The target is a bacterial LexA family protein.

Target sequence: MAFGGCVRKMCWPDAYPAATYLVRIRGDSLRDLGILDGDIAVVDRSIEARQGQVVVAVVRGEFTAKVLMFEGGIPVLRAANADYPDIRLQPEEDLEVFGVVTSIVCRGLVAA

Starting nanobody, numbered sequentially along the chain: EVQLVESGGGLVQAGGSLRLSCVASGIRLSTYGLAWYRQPPGNERDWVATIWGTLPYYADSVKGRFTVSRDNAKNTLYLQMNSLEPEDTATYYCWDYSRDIWGQGTLVTVSS

The two are predicted to dock like this:
Amino acid sequence: MAFGGCVRKMCWPDAYPAATYLVRIRGDSLRDLGILDGDIAVVDRSIEARQGQVVVAVVRGEFTAKVLMFEGGIPVLRAANADYPDIRLQPEEDLEVFGVVTSIVCRGLVAA
Amino acid sequence: EVQLVESGGGLVQAGGSLRLSCVASGIRLSTYGLAWYRQPPGNERDWVATIWGTLPYYADSVKGRFTVSRDNAKNTLYLQMNSLEPEDTATYYCWDYSRDIWGQGTLVTVSS
């Protein structure tokens, strides 16, 4: 038996709502952070991304949600799931960070 | 002739500030993959900060104290270093990732 949804650090106050977006998570590449397929990520486009944060980014024409890391000063998009390889940026390759994930609205099982 | 030349290093007391410059000649600085590194005496070269496109990124040890920036008109990469500590003592190098070229370095010594 599970209770309905959970919210981890949901914040909708008087901030700039136009900079905040809801994005549905697909797949399990962030599973080890407790972020599962079907969860809703709250994405803030006004925040500068920093190492260690979960970001929504566009790399090689594809949207992806990953942990932003730096290795030897080079951006690396890393899954929180060992089954997924790192995406290491190549020289002169663009990285567009759409925004930083600030909260997850989890989808729990609703008790019958 | 293609080269990167750092300047602005010197002796400063703890709590002080310095601004380092890295001027490129013979090339335009790359848009993606400009970085500062430092090598403390007797130690390995450590990453300090990166500009990737328009966005700056920092190692945890310097976050909040150092600011990386660029001036495309002057073909120059900068590192503003505030609240300097003796542990910041090192030779500082700039790096252009796409061309894999390094400057010769500028020494920063922070005295207590």

All structures and outcomes here come from a prediction model, not from measurement, and real binding may differ.

## Design 1

The binder changes W to Y at position 52, P to K at 56, Y to F at 57 and S to K at 98. In CDR2, W52 rests on target P75 and L89 and hydrogen-bonds to the E93 backbone, Y57 lies against target L68 and F70, and P56 has no stable contact. S98, in CDR3, meets target P91 and E92.

The combination is computed to be unfavorable. No reliable binding pose emerges, and no single substitution can be blamed.

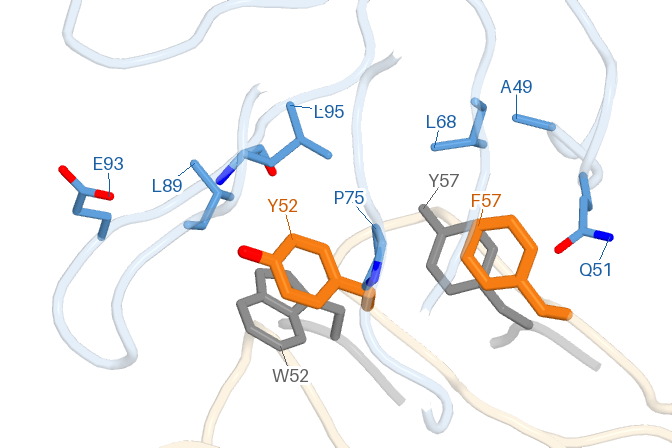
W to Y at 52 and Y to F at 57 near target L68, P75, L89 and E93, with old side chains gray, new ones orange and target residues blue. In every panel, a dashed line is a polar contact in that particular model; the text goes by what most predictions agree on, which may be fewer bonds.

## Design 2

R to T at position 28 replaces a CDR1 residue with no lasting target contact.

The computed effect is neutral, so the start remains the running best. The pose is uncertain, but the charge at 28 seems to matter little.

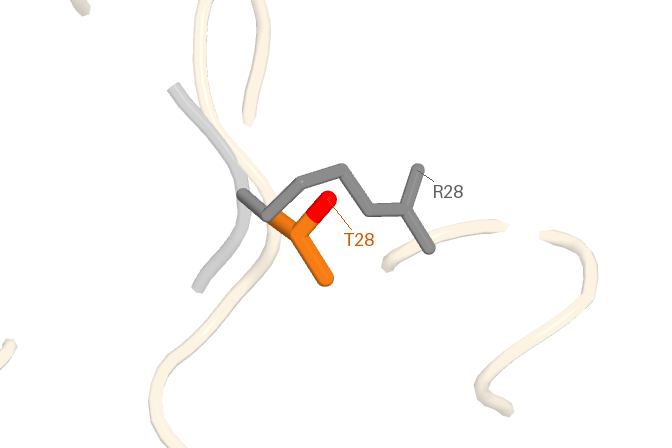
R to T at 28, with no target residue near enough to draw.

## Design 3

The substitutions are S to Y at position 30, T to K at 31, W to K at 52 and Y to M at 97. S30 hydrogen-bonds to target E92, which T31 only grazes. W52 covers target P75 and L89, while Y97 contacts I74, Q90 and P91 and bonds to the L89 backbone.

Together they are computed to be unfavorable, with no dependable pose. Losing two aromatic rings may cost more than lysines can recover near the acidic target loop.

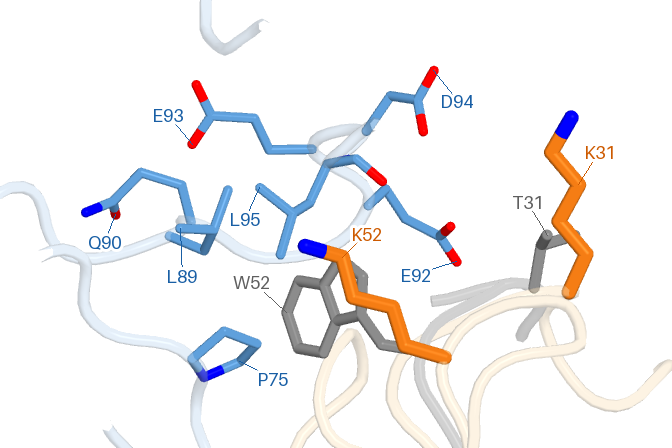
W to K at 52 and T to K at 31, overlaid on the earlier pose near target P75, L89 and E92.

## Design 4

W to V at position 52 alone replaces the ring lying on target P75 and L89.

This is computed to be unfavorable, and the binder's placement is uncertain. Valine is probably too short to cover that surface, and its side chain cannot bond to the E93 backbone.

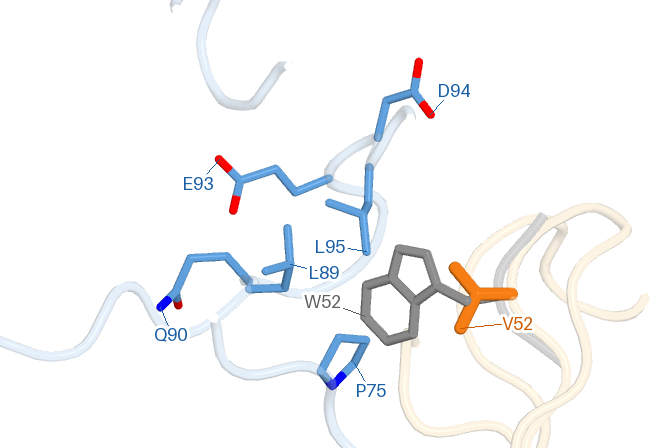
W to V at 52, overlaid on the earlier pose beside target P75, L89 and E93.

## Design 5

This design has T to I at position 31, W to Y at 52, Y to F at 57 and S to K at 98. The old residues touch, respectively, target E92 (lightly), P75 and L89, L68 and F70, and P91 and E92.

The model computes an unfavorable result and finds no convincing pose. Three substitutions are shared with design 1, but their effects remain entangled.

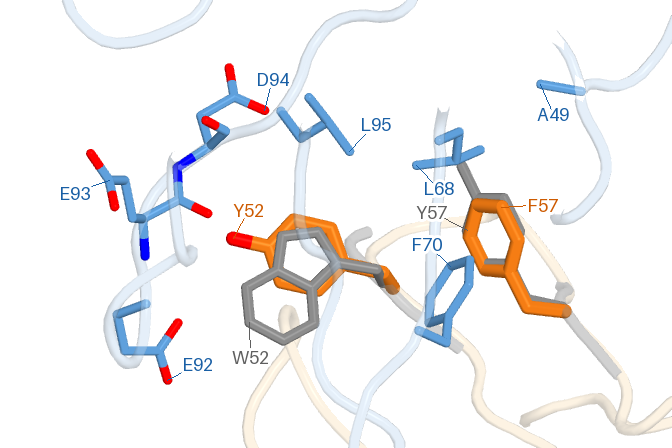
W to Y at 52 and Y to F at 57, overlaid on the earlier pose near target L68, F70 and E93.

## Design 6

Y to R at position 57 changes the residue against target L68 and F70.

The substitution is computed to be unfavorable, leaving the pose unresolved. A flexible, charged side chain likely suits this hydrophobic patch poorly.

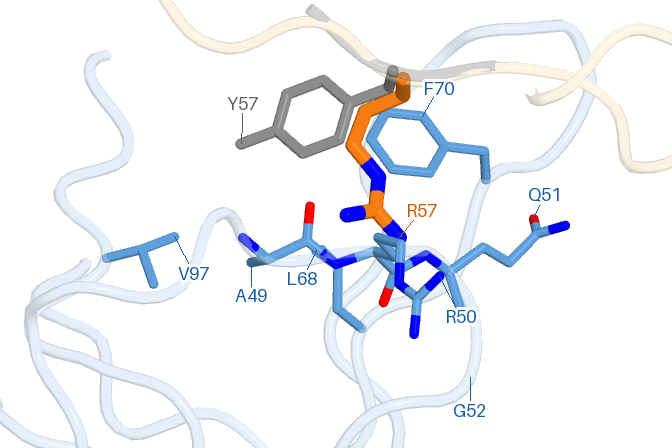
Y to R at 57, overlaid on the earlier pose near target R50, L68 and F70.

## Design 7

T to I at position 31, W to Y at 52 and Y to F at 57 return, now with Y to R at 97. The old residues span target L68, F70, P75, L89 and E92, with Y97 also on I74, Q90 and P91.

Against the start, the set is computed to be unfavorable. No trustworthy pose results, though altering three contacting aromatics at once may be the burden.

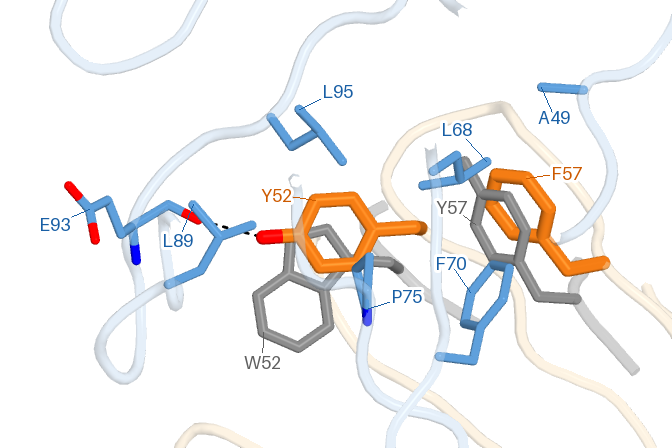
W to Y at 52 and Y to F at 57 among target L68, F70, P75 and L89.

## Design 8

The changes are T to L at position 31, Y to K at 32, Y to R at 57 and S to T at 98. Y32 lies along target E92, E93 and D94, hydrogen-bonding to D94. T31 and S98 also reach E92, and Y57 meets L68 and F70.

The computed outcome is unfavorable, without a settled pose. R57, already unfavorable alone, could account for this, so lysine's fit to the acidic loop remains open.

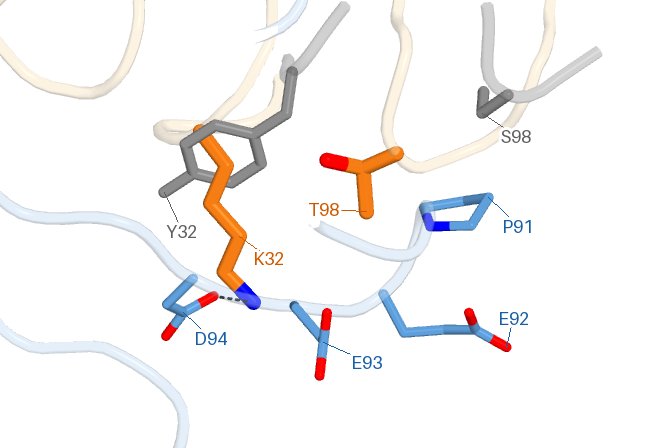
Y to K at 32 and S to T at 98 beside target P91, E92, E93 and D94.

## Design 9

Here the binder takes T to N at position 31, T to H at 50, Y to M at 57 and W to M at 95. T31 brushes target E92, T50 hydrogen-bonds to the G73 backbone, Y57 contacts L68 and F70, and W95 leans on I74.

This too is computed to be unfavorable, and the pose is in doubt. Histidine may crowd G73, or methionine may replace a ring poorly.

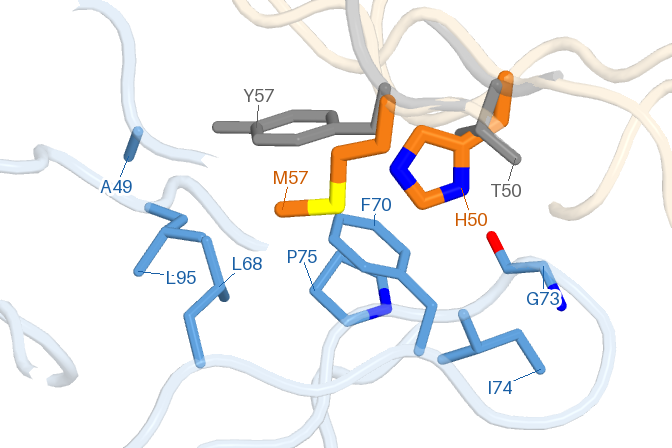
Y to M at 57 and T to H at 50, overlaid on the earlier pose near target L68, F70 and G73.

## Design 10

L to N at position 55 alters a CDR2 residue that makes no consistent target contact.

The change is computed to be favorable and becomes the running best. N55 just reaches target L95, too light a contact to explain the gain. Asparagine may suit the loop's shape or solvent exposure better.

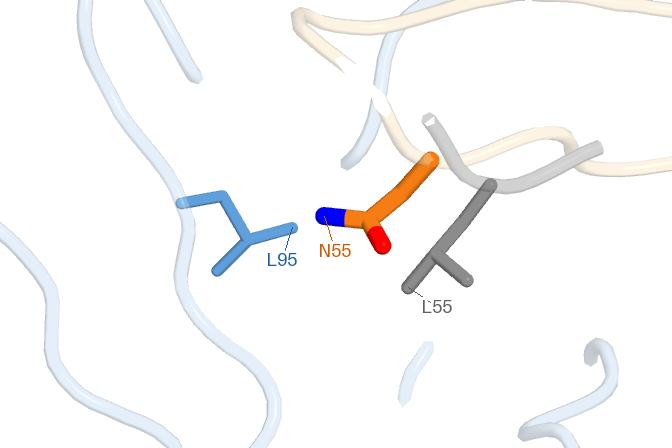
L to N at 55 beside target L95.

## Design 11

With N55 in place, W to Y at position 52 is tried alone. W52 now contacts target P75, L89 and Q90 and bonds to the E93 backbone.

The effect is computed to be strongly unfavorable, with no credible pose. In this background, the smaller ring may not fill the site well enough.

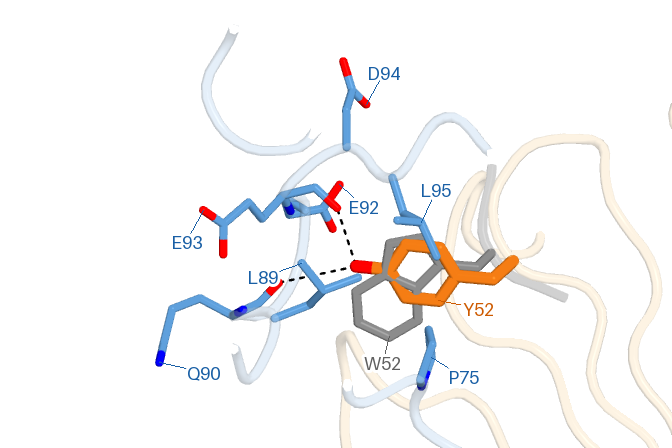
W to Y at 52 near target P75, L89, Q90 and E93.

## Design 12

W to V at position 52 is repeated on the running best, replacing the same contacts with target P75, L89, Q90 and E93.

A strongly unfavorable result is computed, and the binder has no clear placement. As in design 4, valine probably lacks the reach.

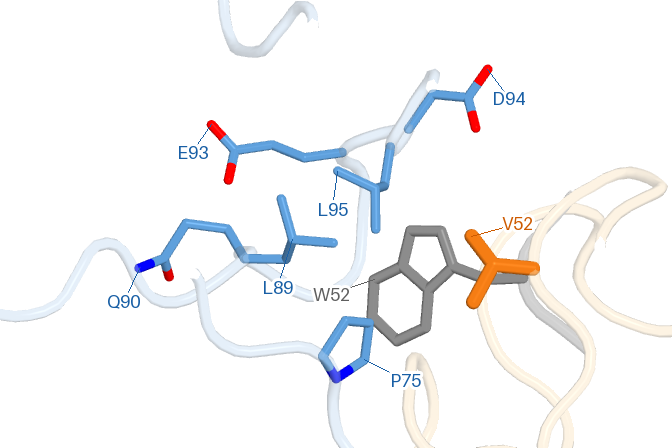
W to V at 52 facing target P75, L89, Q90 and E93.

## Design 13

S to H at position 30 replaces a hydroxyl that hydrogen-bonds to target E92.

It is computed to be unfavorable. H30 holds no target contact, and binder S98 also loses its hydrogen bond to E92. The bulkier ring apparently cannot take serine's place beside the carboxylate.

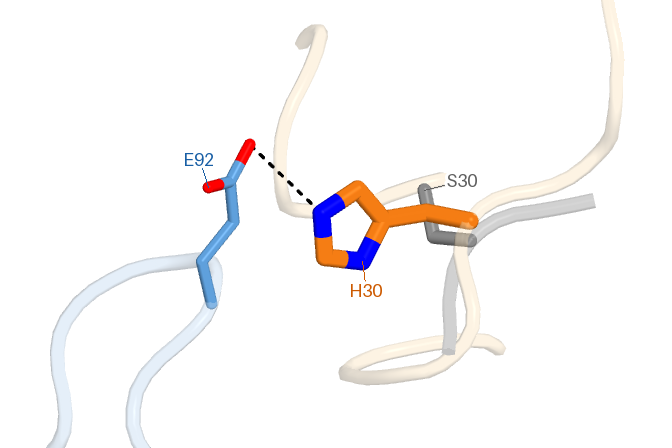
S to H at 30 near target E92.

## Design 14

T to N at position 50 changes the residue bonded to the backbone of target G73.

Though modest chemically, the substitution is computed to be strongly unfavorable, and no firm pose remains. Asparagine can also hydrogen-bond, so threonine's short reach and branched shape probably matter.

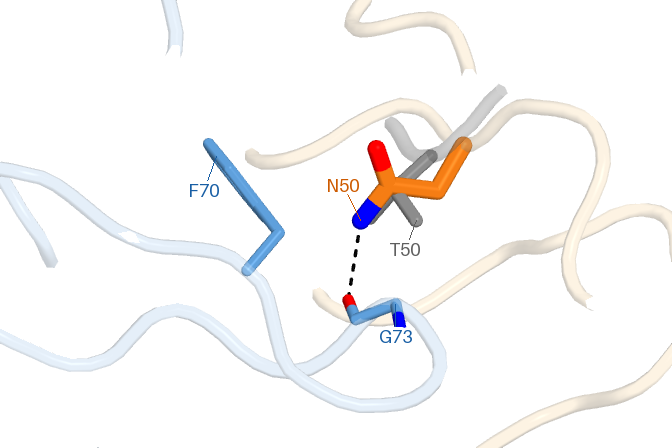
T to N at 50 near target F70 and G73.

## Design 15

Y to F at position 57 removes the hydroxyl from the ring on target L68 and F70.

This is computed to be favorable and joins N55 in the running best. F57 keeps both contacts and adds target P75, L95 and V97. Binder W52 gains I74 and N55 bonds to the L95 backbone, although S98 loses its bond to E92. A fully nonpolar ring likely settles deeper into the hydrophobic patch, a benefit unseen when it came bundled in designs 1, 5 and 7.

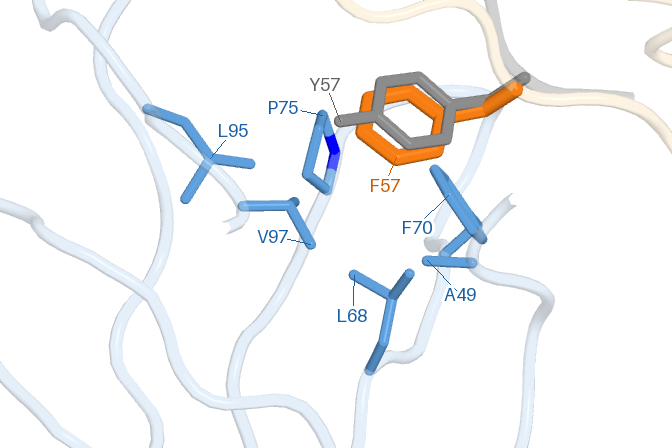
Y to F at 57 among target L68, F70, P75, L95 and V97.

## Design 16

The substitutions are L to V at position 34, W to Y at 52, P to K at 56 and S to R at 98. L34 has no regular target contact, P56 skims E48, and S98 touches P91. W52 contacts I74, P75, L89 and Q90 and bonds to the E93 backbone.

The group is computed to be favorable, and all four carry forward. Y52 retains target I74, P75, L89 and the E93 bond, picks up L95 as F57 releases it, and bonds to the Q90 backbone. R98 stays on P91, while V34 and K56 make no sustained contact. Given design 11, tyrosine's fit seems to depend on its neighbors, and no one substitution can be credited.

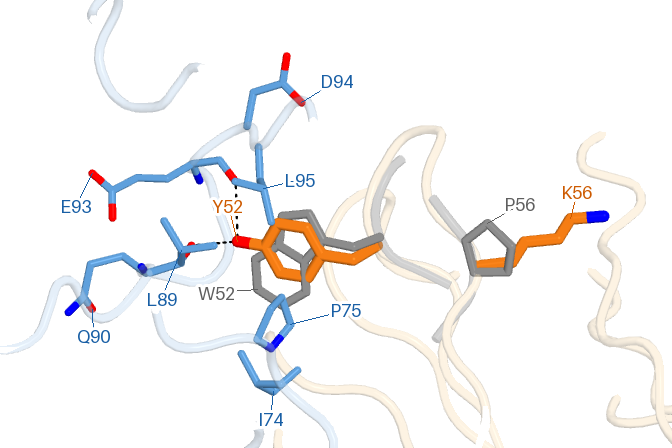
W to Y at 52 and P to K at 56, with target I74, P75, L89, Q90, E93 and L95.

## Design 17

This design makes Y to D at position 32, T to I at 50, F to L at 57 and R to G at 98. Y32 lines target E92 through D94, T50 bonds to the G73 backbone, F57 covers L68, F70, P75 and V97, and R98 meets P91.

The computed result is strongly unfavorable, with no reliable pose. Any of the four could contribute: aspartate faces an acidic loop, isoleucine lacks the hydroxyl, and leucine and glycine offer less surface.

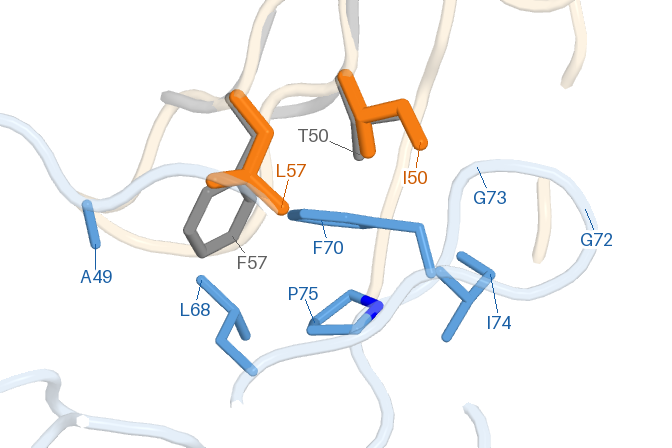
F to L at 57 and T to I at 50, overlaid on the earlier pose near target L68, F70, G73 and P75.

## Design 18

The binder changes R to T at position 28, T to I at 31, T to K at 54 and W to S at 95. Only W95 has a steady target contact, with I74.

The set is computed to be favorable and becomes the running best. None of the new residues holds a target contact. Instead, binder Y97 gains G72, and R98 gains I74 and a bond to the L89 backbone. Y37 loses a bond to the G73 backbone, and Y52 loses I74 and its Q90 bond. Removing tryptophan may let CDR3 repack around I74, but that substitution is not isolated.

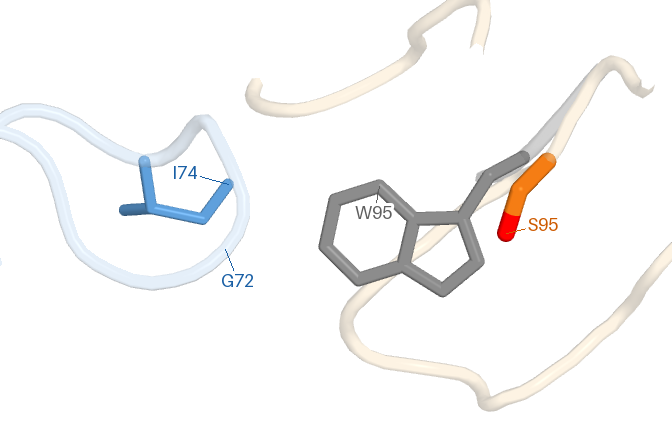
W to S at 95 near target G72 and I74.

## The overall best

Design 18 is the best overall, computed to be far more favorable than the start, with a confidently predicted interface. It carries the substitutions of designs 10, 15, 16 and 18.

Final sequence: EVQLVESGGGLVQAGGSLRLSCVASGITLSIYGVAWYRQPPGNERDWVATIYGKNKFYADSVKGRFTVSRDNAKNTLYLQMNSLEPEDTATYYCSDYRRDIWGQGTLVTVSS

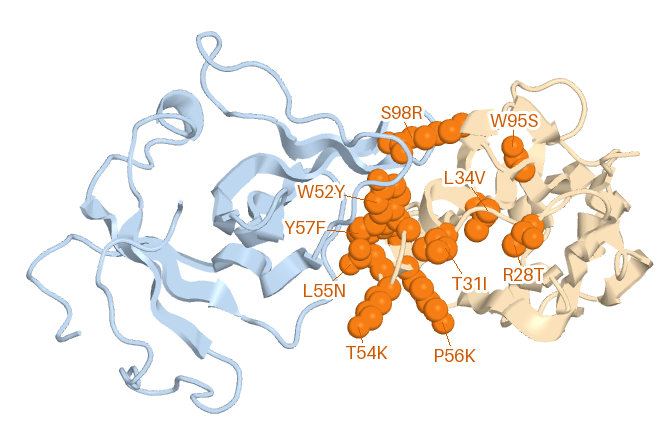
The final complex, with the target pale blue, the binder pale orange and side chains differing from the start as orange spheres.

## What this target wants

The predictions favor aromatic rings on the target's hydrophobic surface. Binder F57 covers L68, F70, P75 and V97, with framework W47 also on F70. Position 52 suits a large ring on P75 and L89 that can bond to the E93 backbone: tryptophan, or tyrosine in the right surroundings. Binder Y97 covers G72 and I74, and Y32 lines the acidic E92 to D94 loop.

Polar contacts go mostly to the target's backbone: binder Y37 to G72, T50 to G73, N55 to L95, K63 to E48, and R98 to L89, Q90 and P91. Framework D60 adds a salt bridge with target R50.

The predictions disfavor valine at 52, arginine at 57, asparagine at 50 and histidine at 30. They also argue against judging a substitution from one background or one bundle, as Y52 and F57 both show.